# Redesigning an antibody against the ribosomal silencing factor RsfS

The target, bacterial ribosomal silencing factor RsfS: MEPTQKAIYAAQAASDGKAENVVVLDVDDISNVTHYYVIFTGLSTTHLRALAKQLEDKMREGGDKPTRIDGTHSANWVVYDYGSVVIHGMLEETRKHYDLERLWGDAPRVDWENIA

The starting antibody Fv, each chain numbered sequentially: VH: QVQLQQSDAELVKPGASVKISCKASGYTNTNYLMHWVKQKPEQGLEWIGYISIQKGRAKYNEKFKGKATLTADKSSSTAYMQLNSLTSEDSAVYFCKMGDFGYWGQGTTLTVSS VL: DIVMTQSQKFMSTSLGNRVSVTCKASQNVHYWLAWFQQKPGQSPKTLIYSATNRDSGVPDRFTGSGSGTDFTLTINNVQSEDLAEYFCQQYDKVPYTFGGGTKLEIK

Modelled complex:
Amino acid sequence: MEPTQKAIYAAQAASDGKAENVVVLDVDDISNVTHYYVIFTGLSTTHLRALAKQLEDKMREGGDKPTRIDGTHSANWVVYDYGSVVIHGMLEETRKHYDLERLWGDAPRVDWENIA
Amino acid sequence: QVQLQQSDAELVKPGASVKISCKASGYTNTNYLMHWVKQKPEQGLEWIGYISIQKGRAKYNEKFKGKATLTADKSSSTAYMQLNSLTSEDSAVYFCKMGDFGYWGQGTTLTVSS
Amino acid sequence: DIVMTQSQKFMSTSLGNRVSVTCKASQNVHYWLAWFQQKPGQSPKTLIYSATNRDSGVPDRFTGSGSGTDFTLTINNVQSEDLAEYFCQQYDKVPYTFGGGTKLEIK
Repeated sequence: MEPTQKAIYAAQAASDGKAENVVVLDVDDISNVTHYYVIFTGLSTTHLRALAKQLEDKMREGGDKPTRIDGTHSANWVVYDYGSVVIHGMLEETRKHYDLERLWGDAPRVDWENIA
Repeated sequence: QVQLQQSDAELVKPGASVKISCKASGYTNTNYLMHWVKQKPEQGLEWIGYISIQKGRAKYNEKFKGKATLTADKSSSTAYMQLNSLTSEDSAVYFCKMGDFGYWGQGTTLTVSS
Repeated sequence: DIVMTQSQKFMSTSLGNRVSVTCKASQNVHYWLAWFQQKPGQSPKTLIYSATNRDSGVPDRFTGSGSGTDFTLTINNVQSEDLAEYFCQQYDKVPYTFGGGTKLEIK
């Protein structure tokens, strides 16, 4: 998939899995590492694991494999590295603590909700 | 501590062009967007656009396409805004703003008089 | 374009009181909302980002609340230095847009 389509697809998959506060940040103008961050909140560590499985399955259907998945099975934070897209799944408390939106808060948002 | 220093106030005639500068100090990273904002008395604030200091790419409010041209010099951490074909409607205070939310320039007053 | 509406253009209060400034967005902007303070003759100063987070050095008597389309800046224990105009701005979707401002008077 193209990077933008990949980011939107990941966000929609997270939303379909009932993740909360799903956001897509376009960091291409401010990062040399990736083009998009996708950030979402899971309700529990069990929910984060279910979302991880659903996300991996959906991305594979689109022809994509992660380069790396970090965050371990006991963590409140899972990172999926798809190269041009880096995905962060976190519990709400962890998301507030690390405040990635502050770190990348200048990054334009991608509208992933209203794609026909 | 980050500070944004803008160029001095300008008094110009209609039809002229002006180039306003905004120099960032106290921040050595180039991974930010510099935004530009127009403020007229009684009309509030308008977002003009931003420029990536690192990559030199600009995005404009459609309202200001053709009026404003944004450029940057990453080696000096300086952003520039050129305003063309000036009219009295361009008389305003112009601010630069580093997109990390807490840093505004002091403003540059532009007066276009006939 | 997303229209940001601050329905109260002027507010008047006394020292020590609590005041609330409201901001409404014409579309969902999630939490990508900032509040700015501008004193006469000065540049704006950022108070709140991400709807609820105080910027560095901002006193804790300033609080932001809300999400989606309805947002509030609350100033507790109003001080004389709070005489200013307050603007909201959405930064969810380009073009970023500002509210019309609310001028706070202190008796």

No laboratory affinity measurement supports what follows; the structures and the binding outcomes alike are computed.

## Heavy p.Asn31Lys/p.Leu33Ile, light p.Tyr96Pro

What happens when two CDR-H1 residues and one CDR-L3 residue change together?

Prediction: computed binding goes down, and the parent sequence stays. In the parent, heavy Asn31 and Leu33 both rest against target Ile30, while light Tyr96 only grazes Pro108. The variant has no reliable modelled placement, so its new contacts cannot be read. A charged lysine is probably a poor neighbor for oily Ile30, but the three mutations are not separated.

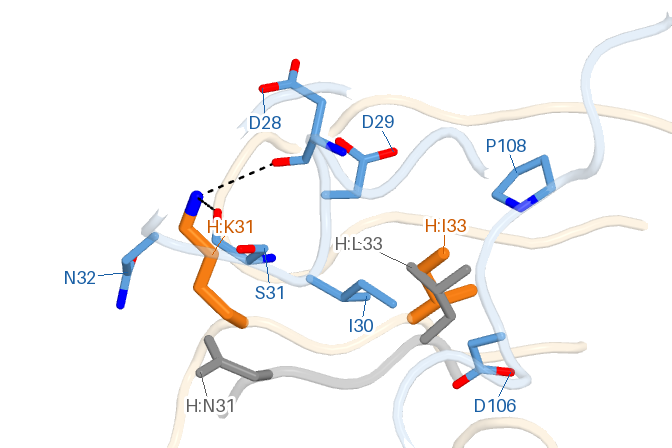
Heavy p.Asn31Lys and p.Leu33Ile near target Ile30, Asp106 and Pro108, with the old side chains gray, the new ones orange and the target blue. Dashes in these pictures mark polar contacts in a single prediction; a bond that most other predictions lack is treated as absent in the text.

## Heavy p.Tyr50Pro/p.Lys55Asn/p.Arg57Tyr

Can CDR-H2 exchange a tyrosine and two basic residues for proline, asparagine and tyrosine?

Prediction: affinity decreases sharply, and the parent sequence is kept. Heavy Tyr50 lies against target Pro108, Lys55 forms a salt bridge with Asp28, and Arg57 pairs with both Asp28 and Asp29. The variant again lacks a trustworthy placement. The likely problem is charge: neither asparagine nor tyrosine can replace a positive side chain facing two aspartates. Tyr50Pro may contribute too.

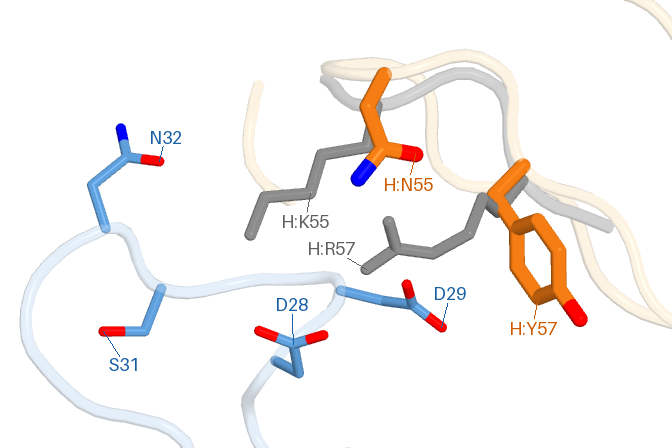
Heavy p.Lys55Asn and p.Arg57Tyr beside target Asp28 and Asp29, with the variant laid onto the earlier design.

## Heavy p.Asp100Asn

What does swapping an acid for its neutral amide do in the middle of CDR-H3?

Prediction: the mutated sequence comes out far ahead and becomes the new parent sequence. Before, the backbone of heavy Asp100 hydrogen-bonds to target Arg102. Now the Asn100 side chain bonds to the backbone of Gly105, and its own backbone bonds to Asp106. Heavy Lys55 gives up some contacts in exchange. Removing a negative charge close to acidic Asp106 probably helps.

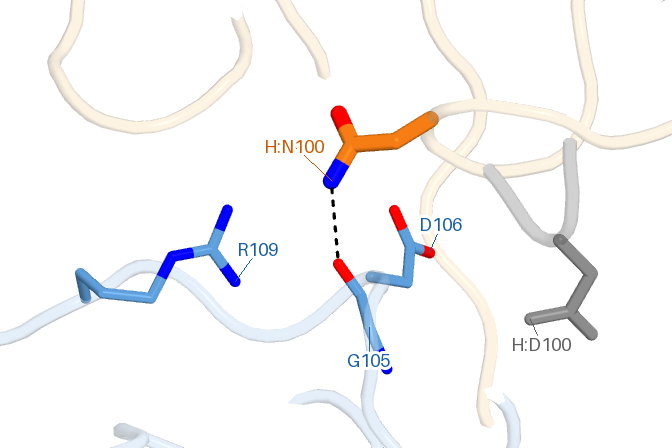
Heavy p.Asp100Asn near target Gly105, Asp106 and Arg109, with the old binder laid onto the new model.

## Heavy p.Arg57Ala/p.Phe101Met, light p.Ser50Arg/p.Tyr91Lys

Do two new basic residues on the light chain make up for two trimmed side chains on the heavy chain?

Prediction: the effect is negative, so Asn100 remains the only change carried forward. Light Arg50 gains a salt bridge with target Asp99, and light Lys91 gains one with Asp106. Meanwhile heavy Ala57 loses the pairing with Asp28 and Asp29, and Met101 keeps only a light touch on Arg102. The lost heavy-chain contacts may outweigh the new charge pairs, though the group cannot show which mutation matters most.

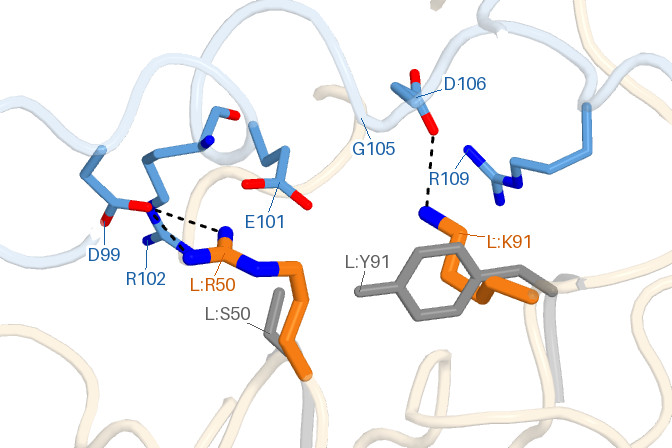
Light p.Ser50Arg and p.Tyr91Lys near target Asp99, Glu101 and Asp106.

## Heavy p.Tyr32Leu/p.Tyr50Leu/p.Asn100Arg, light p.Trp32Tyr

How does the interface take three aromatic replacements plus an arginine at heavy position 100?

Prediction: this step falls far behind, and the parent sequence stands. Heavy Tyr50 lies on target Pro108, Asn100 bonds around Gly105 and Asp106, and light Trp32 covers Val23, Leu25, Glu101 and Arg109. Heavy Tyr32 merely brushes Ile30. No dependable placement exists for the variant. Losing the flat ring against Pro108 is one plausible cost among four entangled changes.

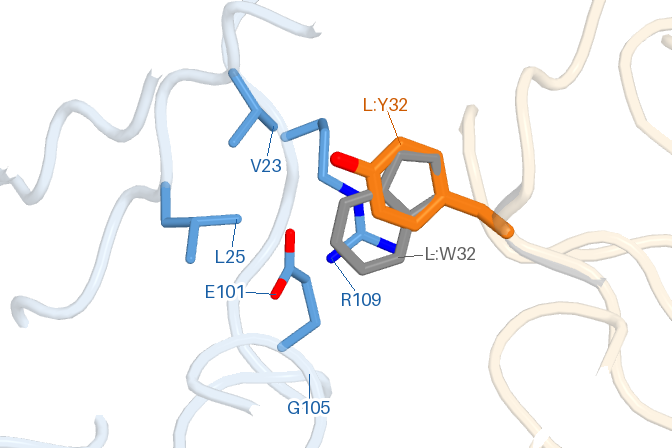
Light p.Trp32Tyr near target Val23, Leu25, Glu101 and Arg109, with the variant laid onto the earlier design.

## Heavy p.Tyr32Phe/p.Arg57Asn, light p.Tyr31Glu/p.Tyr91Phe

What if two tyrosines lose their hydroxyls, an arginine becomes neutral and a light-chain tyrosine becomes acidic?

Prediction: predicted affinity decreases, and nothing is carried forward. Heavy Phe32 touches target Ile30 as faintly as Tyr32 did, and Asn57 keeps a hydrogen bond to Asp29 but no salt bridge. Light Phe91 retains its backbone bond to Arg109 and adds contact with Asp106. Light Tyr31 had bonded to Arg95 and Glu101; Glu31 only skims Asn21. Repulsion between Glu31 and Glu101 may contribute.

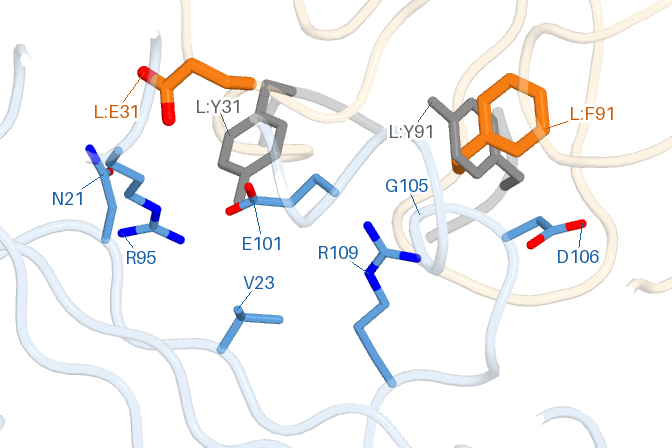
Light p.Tyr31Glu and p.Tyr91Phe near target Asn21, Arg95, Glu101, Asp106 and Arg109.

## Heavy p.Gln54Leu

Does an oily side chain suit the tip of CDR-H2 better than a polar one?

Prediction: computed binding holds about level, and the parent sequence keeps Gln54. That glutamine has no steady target contact, whereas Leu54 reaches Ile30, Ser31 and Asn32. Leucine probably suits Ile30 but gains little from its polar neighbors, which could explain the small net effect.

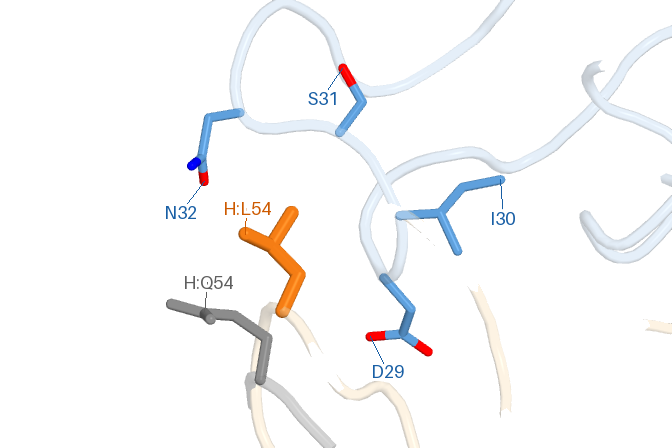
Heavy p.Gln54Leu near target Ile30, Ser31 and Asn32.

## Heavy p.Phe101Arg

Can a long, charged side chain stand in for the CDR-H3 phenylalanine?

Prediction: there is essentially no change, and Phe101 stays. The phenylalanine lies against target Arg102 and Gly105; Arg101 places a second positive charge near Arg102. That should be unfavorable, and the contacts do not fully explain why it costs so little. Light Trp32 does pick up contact with Gly105.

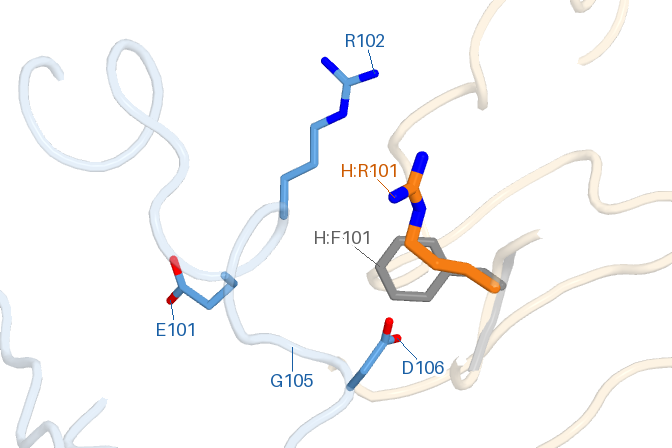
Heavy p.Phe101Arg near target Arg102 and Gly105.

## Heavy p.Asn31Gly, light p.Tyr31Gly/p.Asp55Gln/p.Tyr96Phe

What follows when both chains lose a side chain at position 31, alongside two further light-chain swaps?

Prediction: computed binding drops heavily, and the parent sequence is retained. Heavy Gly31 barely meets target Ile30, and light Gly31 loses the bonds to Arg95 and Glu101. Light Gln55 cannot maintain Asp55's salt bridge with Arg102, while Phe96 has no steady contact. Glycine offers no side chain to hold the target, a likely part of the loss.

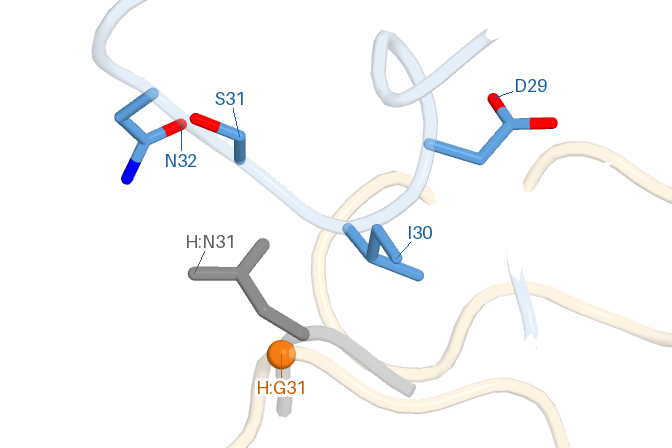
Heavy p.Asn31Gly near target Ile30.

## Heavy p.Asn100Lys

Would a basic residue serve as well as asparagine at heavy position 100?

Prediction: the two come out roughly even, so Asn100 remains. The Lys100 side chain bonds to the backbone of target Leu103 and lies against that residue, replacing asparagine's links to Gly105 and Asp106. Heavy Asn31 and Phe101 lose contacts while Lys55 and Arg57 gain some. These exchanges probably balance, and like asparagine, lysine avoids a negative charge here.

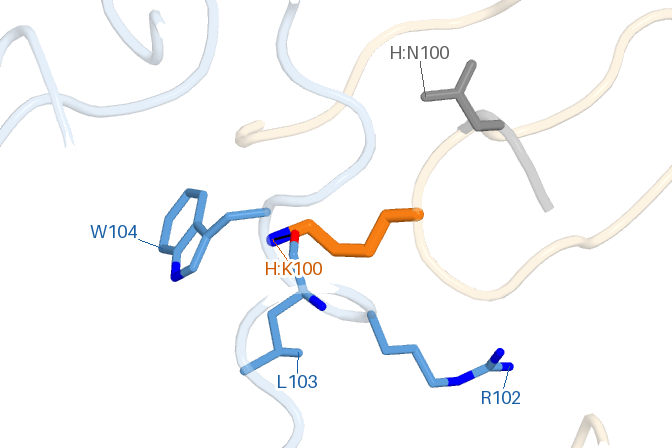
Heavy p.Asn100Lys near target Arg102, Leu103 and Trp104, with the old binder laid onto the new model.

## Heavy p.Leu33Ile/p.Ser52Lys/p.Lys55Leu

Can the positive charge in CDR-H2 move from position 55 to position 52?

Prediction: the step comes out behind, and the parent sequence is unchanged. Heavy Lys52 forms a salt bridge with target Asp26 and bonds to the backbone of Asp28. Leu55 still touches Asp29 but loses Lys55's salt bridge with Asp28, probably because it has no charge to offer. Ile33 keeps contact with Ile30. The individual contributions remain unresolved.

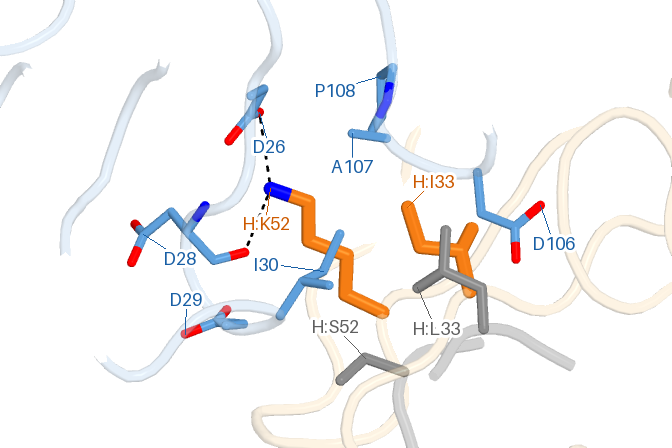
Heavy p.Leu33Ile and p.Ser52Lys near target Asp26, Asp28, Ile30 and Pro108.

## Heavy p.Phe101Ser

How much does the bulk at heavy position 101 matter?

Prediction: predicted affinity decreases, and Phe101 is kept. Serine only skims target Arg102 and leaves Gly105, and neighboring Asn100 loses its bond to the Gly105 backbone. New contacts from heavy Gln54 and Arg57 do not compensate. Serine is probably too small to fill the space, whereas the larger arginine was tolerated.

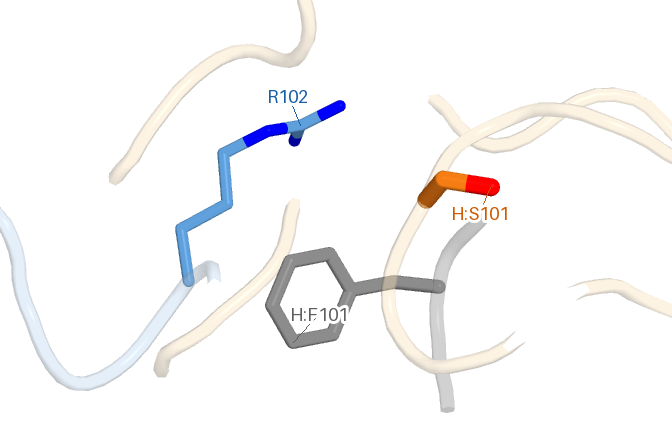
Heavy p.Phe101Ser near target Arg102, with the old binder laid onto the new model.

## Heavy p.Asn31Ile/p.Tyr32Phe/p.Arg57Tyr, light p.Asp92Tyr

Does a more oily and aromatic surface help across three CDRs?

Prediction: the effect is strongly negative, and the parent sequence survives. Heavy Asn31 touches target Ile30, Arg57 pairs with Asp28 and Asp29, and light Asp92 sits at the edge of Arg109. The variant has no reliable placement. Tyrosine's inability to form Arg57's salt bridges is a likely cost, but the other three changes cannot be cleared.

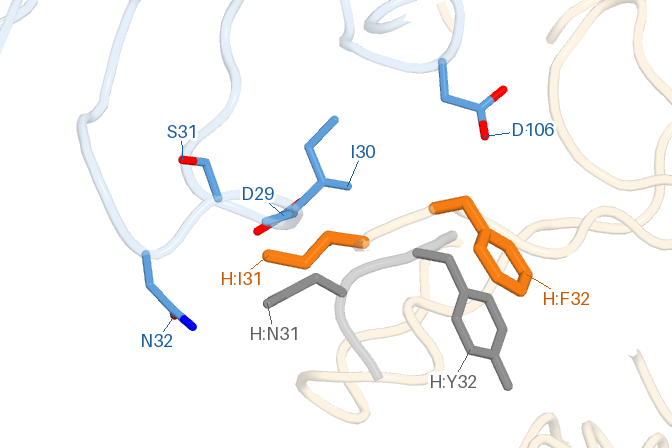
Heavy p.Asn31Ile and p.Tyr32Phe near target Ile30 and Asp106.

## Heavy p.Gln54Leu, light p.Ser50Asn/p.Tyr91Lys

What happens when leucine at heavy 54 joins two polar or charged light-chain residues?

Prediction: computed binding goes up, and all three mutations enter the parent sequence. Heavy Leu54 again meets target Ile30, Ser31 and Asn32. Light Lys91 forms a salt bridge with Asp106 and keeps the backbone bond to Arg109; Asn50 just grazes Glu101. Opposite charges at Lys91 and Asp106 probably help, although Lys91 also appeared in a losing group, so it cannot take sole credit.

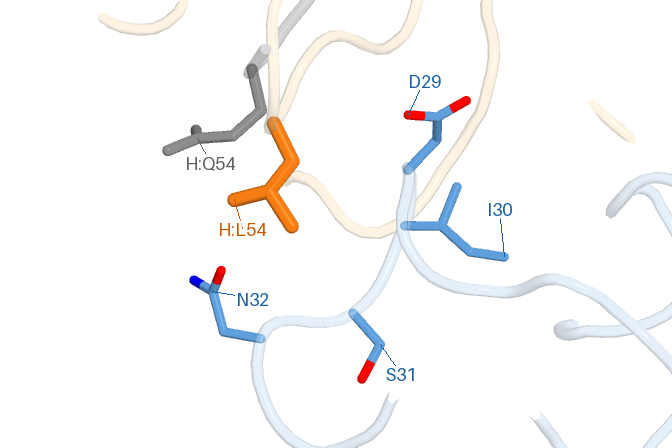
Heavy p.Gln54Leu near target Ile30, Ser31 and Asn32.

## Heavy p.Gly99Ser

Is there room for a small polar side chain at the start of CDR-H3?

Prediction: the mutation comes out behind, and Gly99 stays. Both residues make only marginal contact with target Asp106, so the contacts do not explain the result. Glycine's greater backbone freedom may matter.

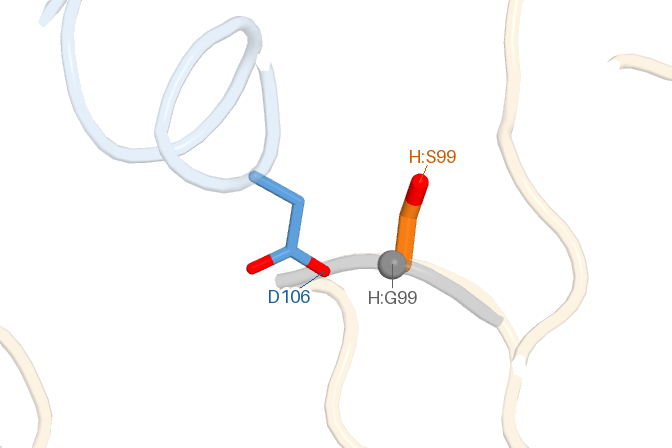
Heavy p.Gly99Ser near target Asp106.

## Light p.His30Lys/p.Trp32Ala/p.Asp55Asn/p.Asp92Asn

What if the light chain gains a lysine, loses a tryptophan and neutralizes two acids?

Prediction: the group moves ahead, and all four mutations are carried forward. Light Lys30 forms a salt bridge with target Glu113, where His30 had no steady contact. Ala32 keeps only Arg109 from tryptophan's wider contacts, and Asn92 gives up a salt bridge with Arg109. Light Asn50 now bonds to Arg109, while Tyr31 shifts from Arg95 and Glu101 to Asn21. The new Lys30–Glu113 charge pair probably helps, but no mutation is isolated.

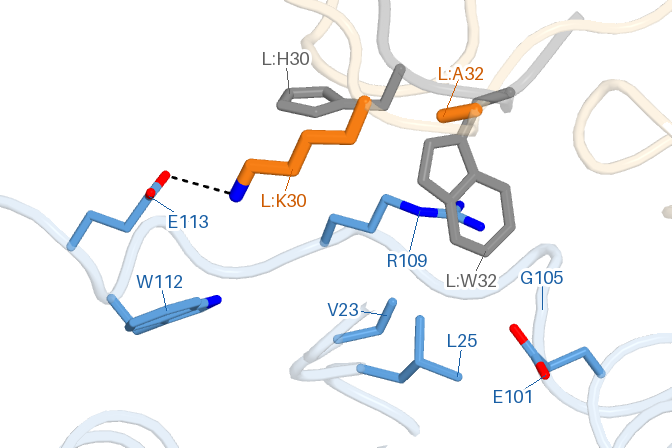
Light p.His30Lys and p.Trp32Ala near target Glu101, Arg109 and Glu113.

## The final design

This last parent sequence is the overall best, with predicted binding far above the start: VH: QVQLQQSDAELVKPGASVKISCKASGYTNTNYLMHWVKQKPEQGLEWIGYISILKGRAKYNEKFKGKATLTADKSSSTAYMQLNSLTSEDSAVYFCKMGNFGYWGQGTTLTVSS VL: DIVMTQSQKFMSTSLGNRVSVTCKASQNVKYALAWFQQKPGQSPKTLIYNATNRNSGVPDRFTGSGSGTDFTLTINNVQSEDLAEYFCQQKNKVPYTFGGGTKLEIK

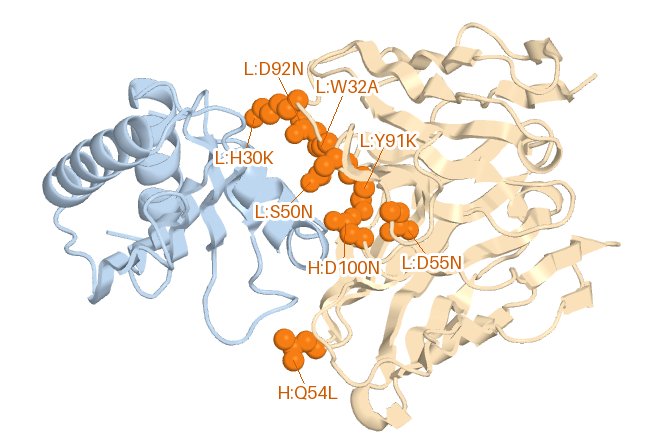
The whole modelled complex, with the target pale blue, the binder pale orange and the changed side chains as orange spheres.

## What this target wants from a binder

The predictions favor a basic CDR-H2 facing target Asp28 and Asp29. Heavy Lys55 and Arg57 supply that charge, and every step replacing either one loses, always alongside other changes. Heavy Tyr50 against Pro108 also looks worth keeping, with the same caution. Leucine at heavy 54 is neutral alone and belongs to a winning group.

In CDR-H1, keeping Asn31, Tyr32 and Leu33 near Ile30 is the safer choice, though their replacements were tested only in groups. In CDR-H3, the clearest lesson is to avoid an acid at position 100: asparagine is much better, and lysine matches it. Position 101 wants a large side chain, since serine loses while arginine holds level. Glycine is favored over serine at 99.

On the light chain, the predictions favor lysines that can meet acids: Lys30 with Glu113 and, less certainly, Lys91 with Asp106. Asn50, bonded to Glu101 and Arg109 in the final model, fits a winning combination. Tyr31 is best not exchanged for glutamate or glycine, on grouped evidence. Alanine at 32 is acceptable in the final setting, so a broad aromatic there is not essential.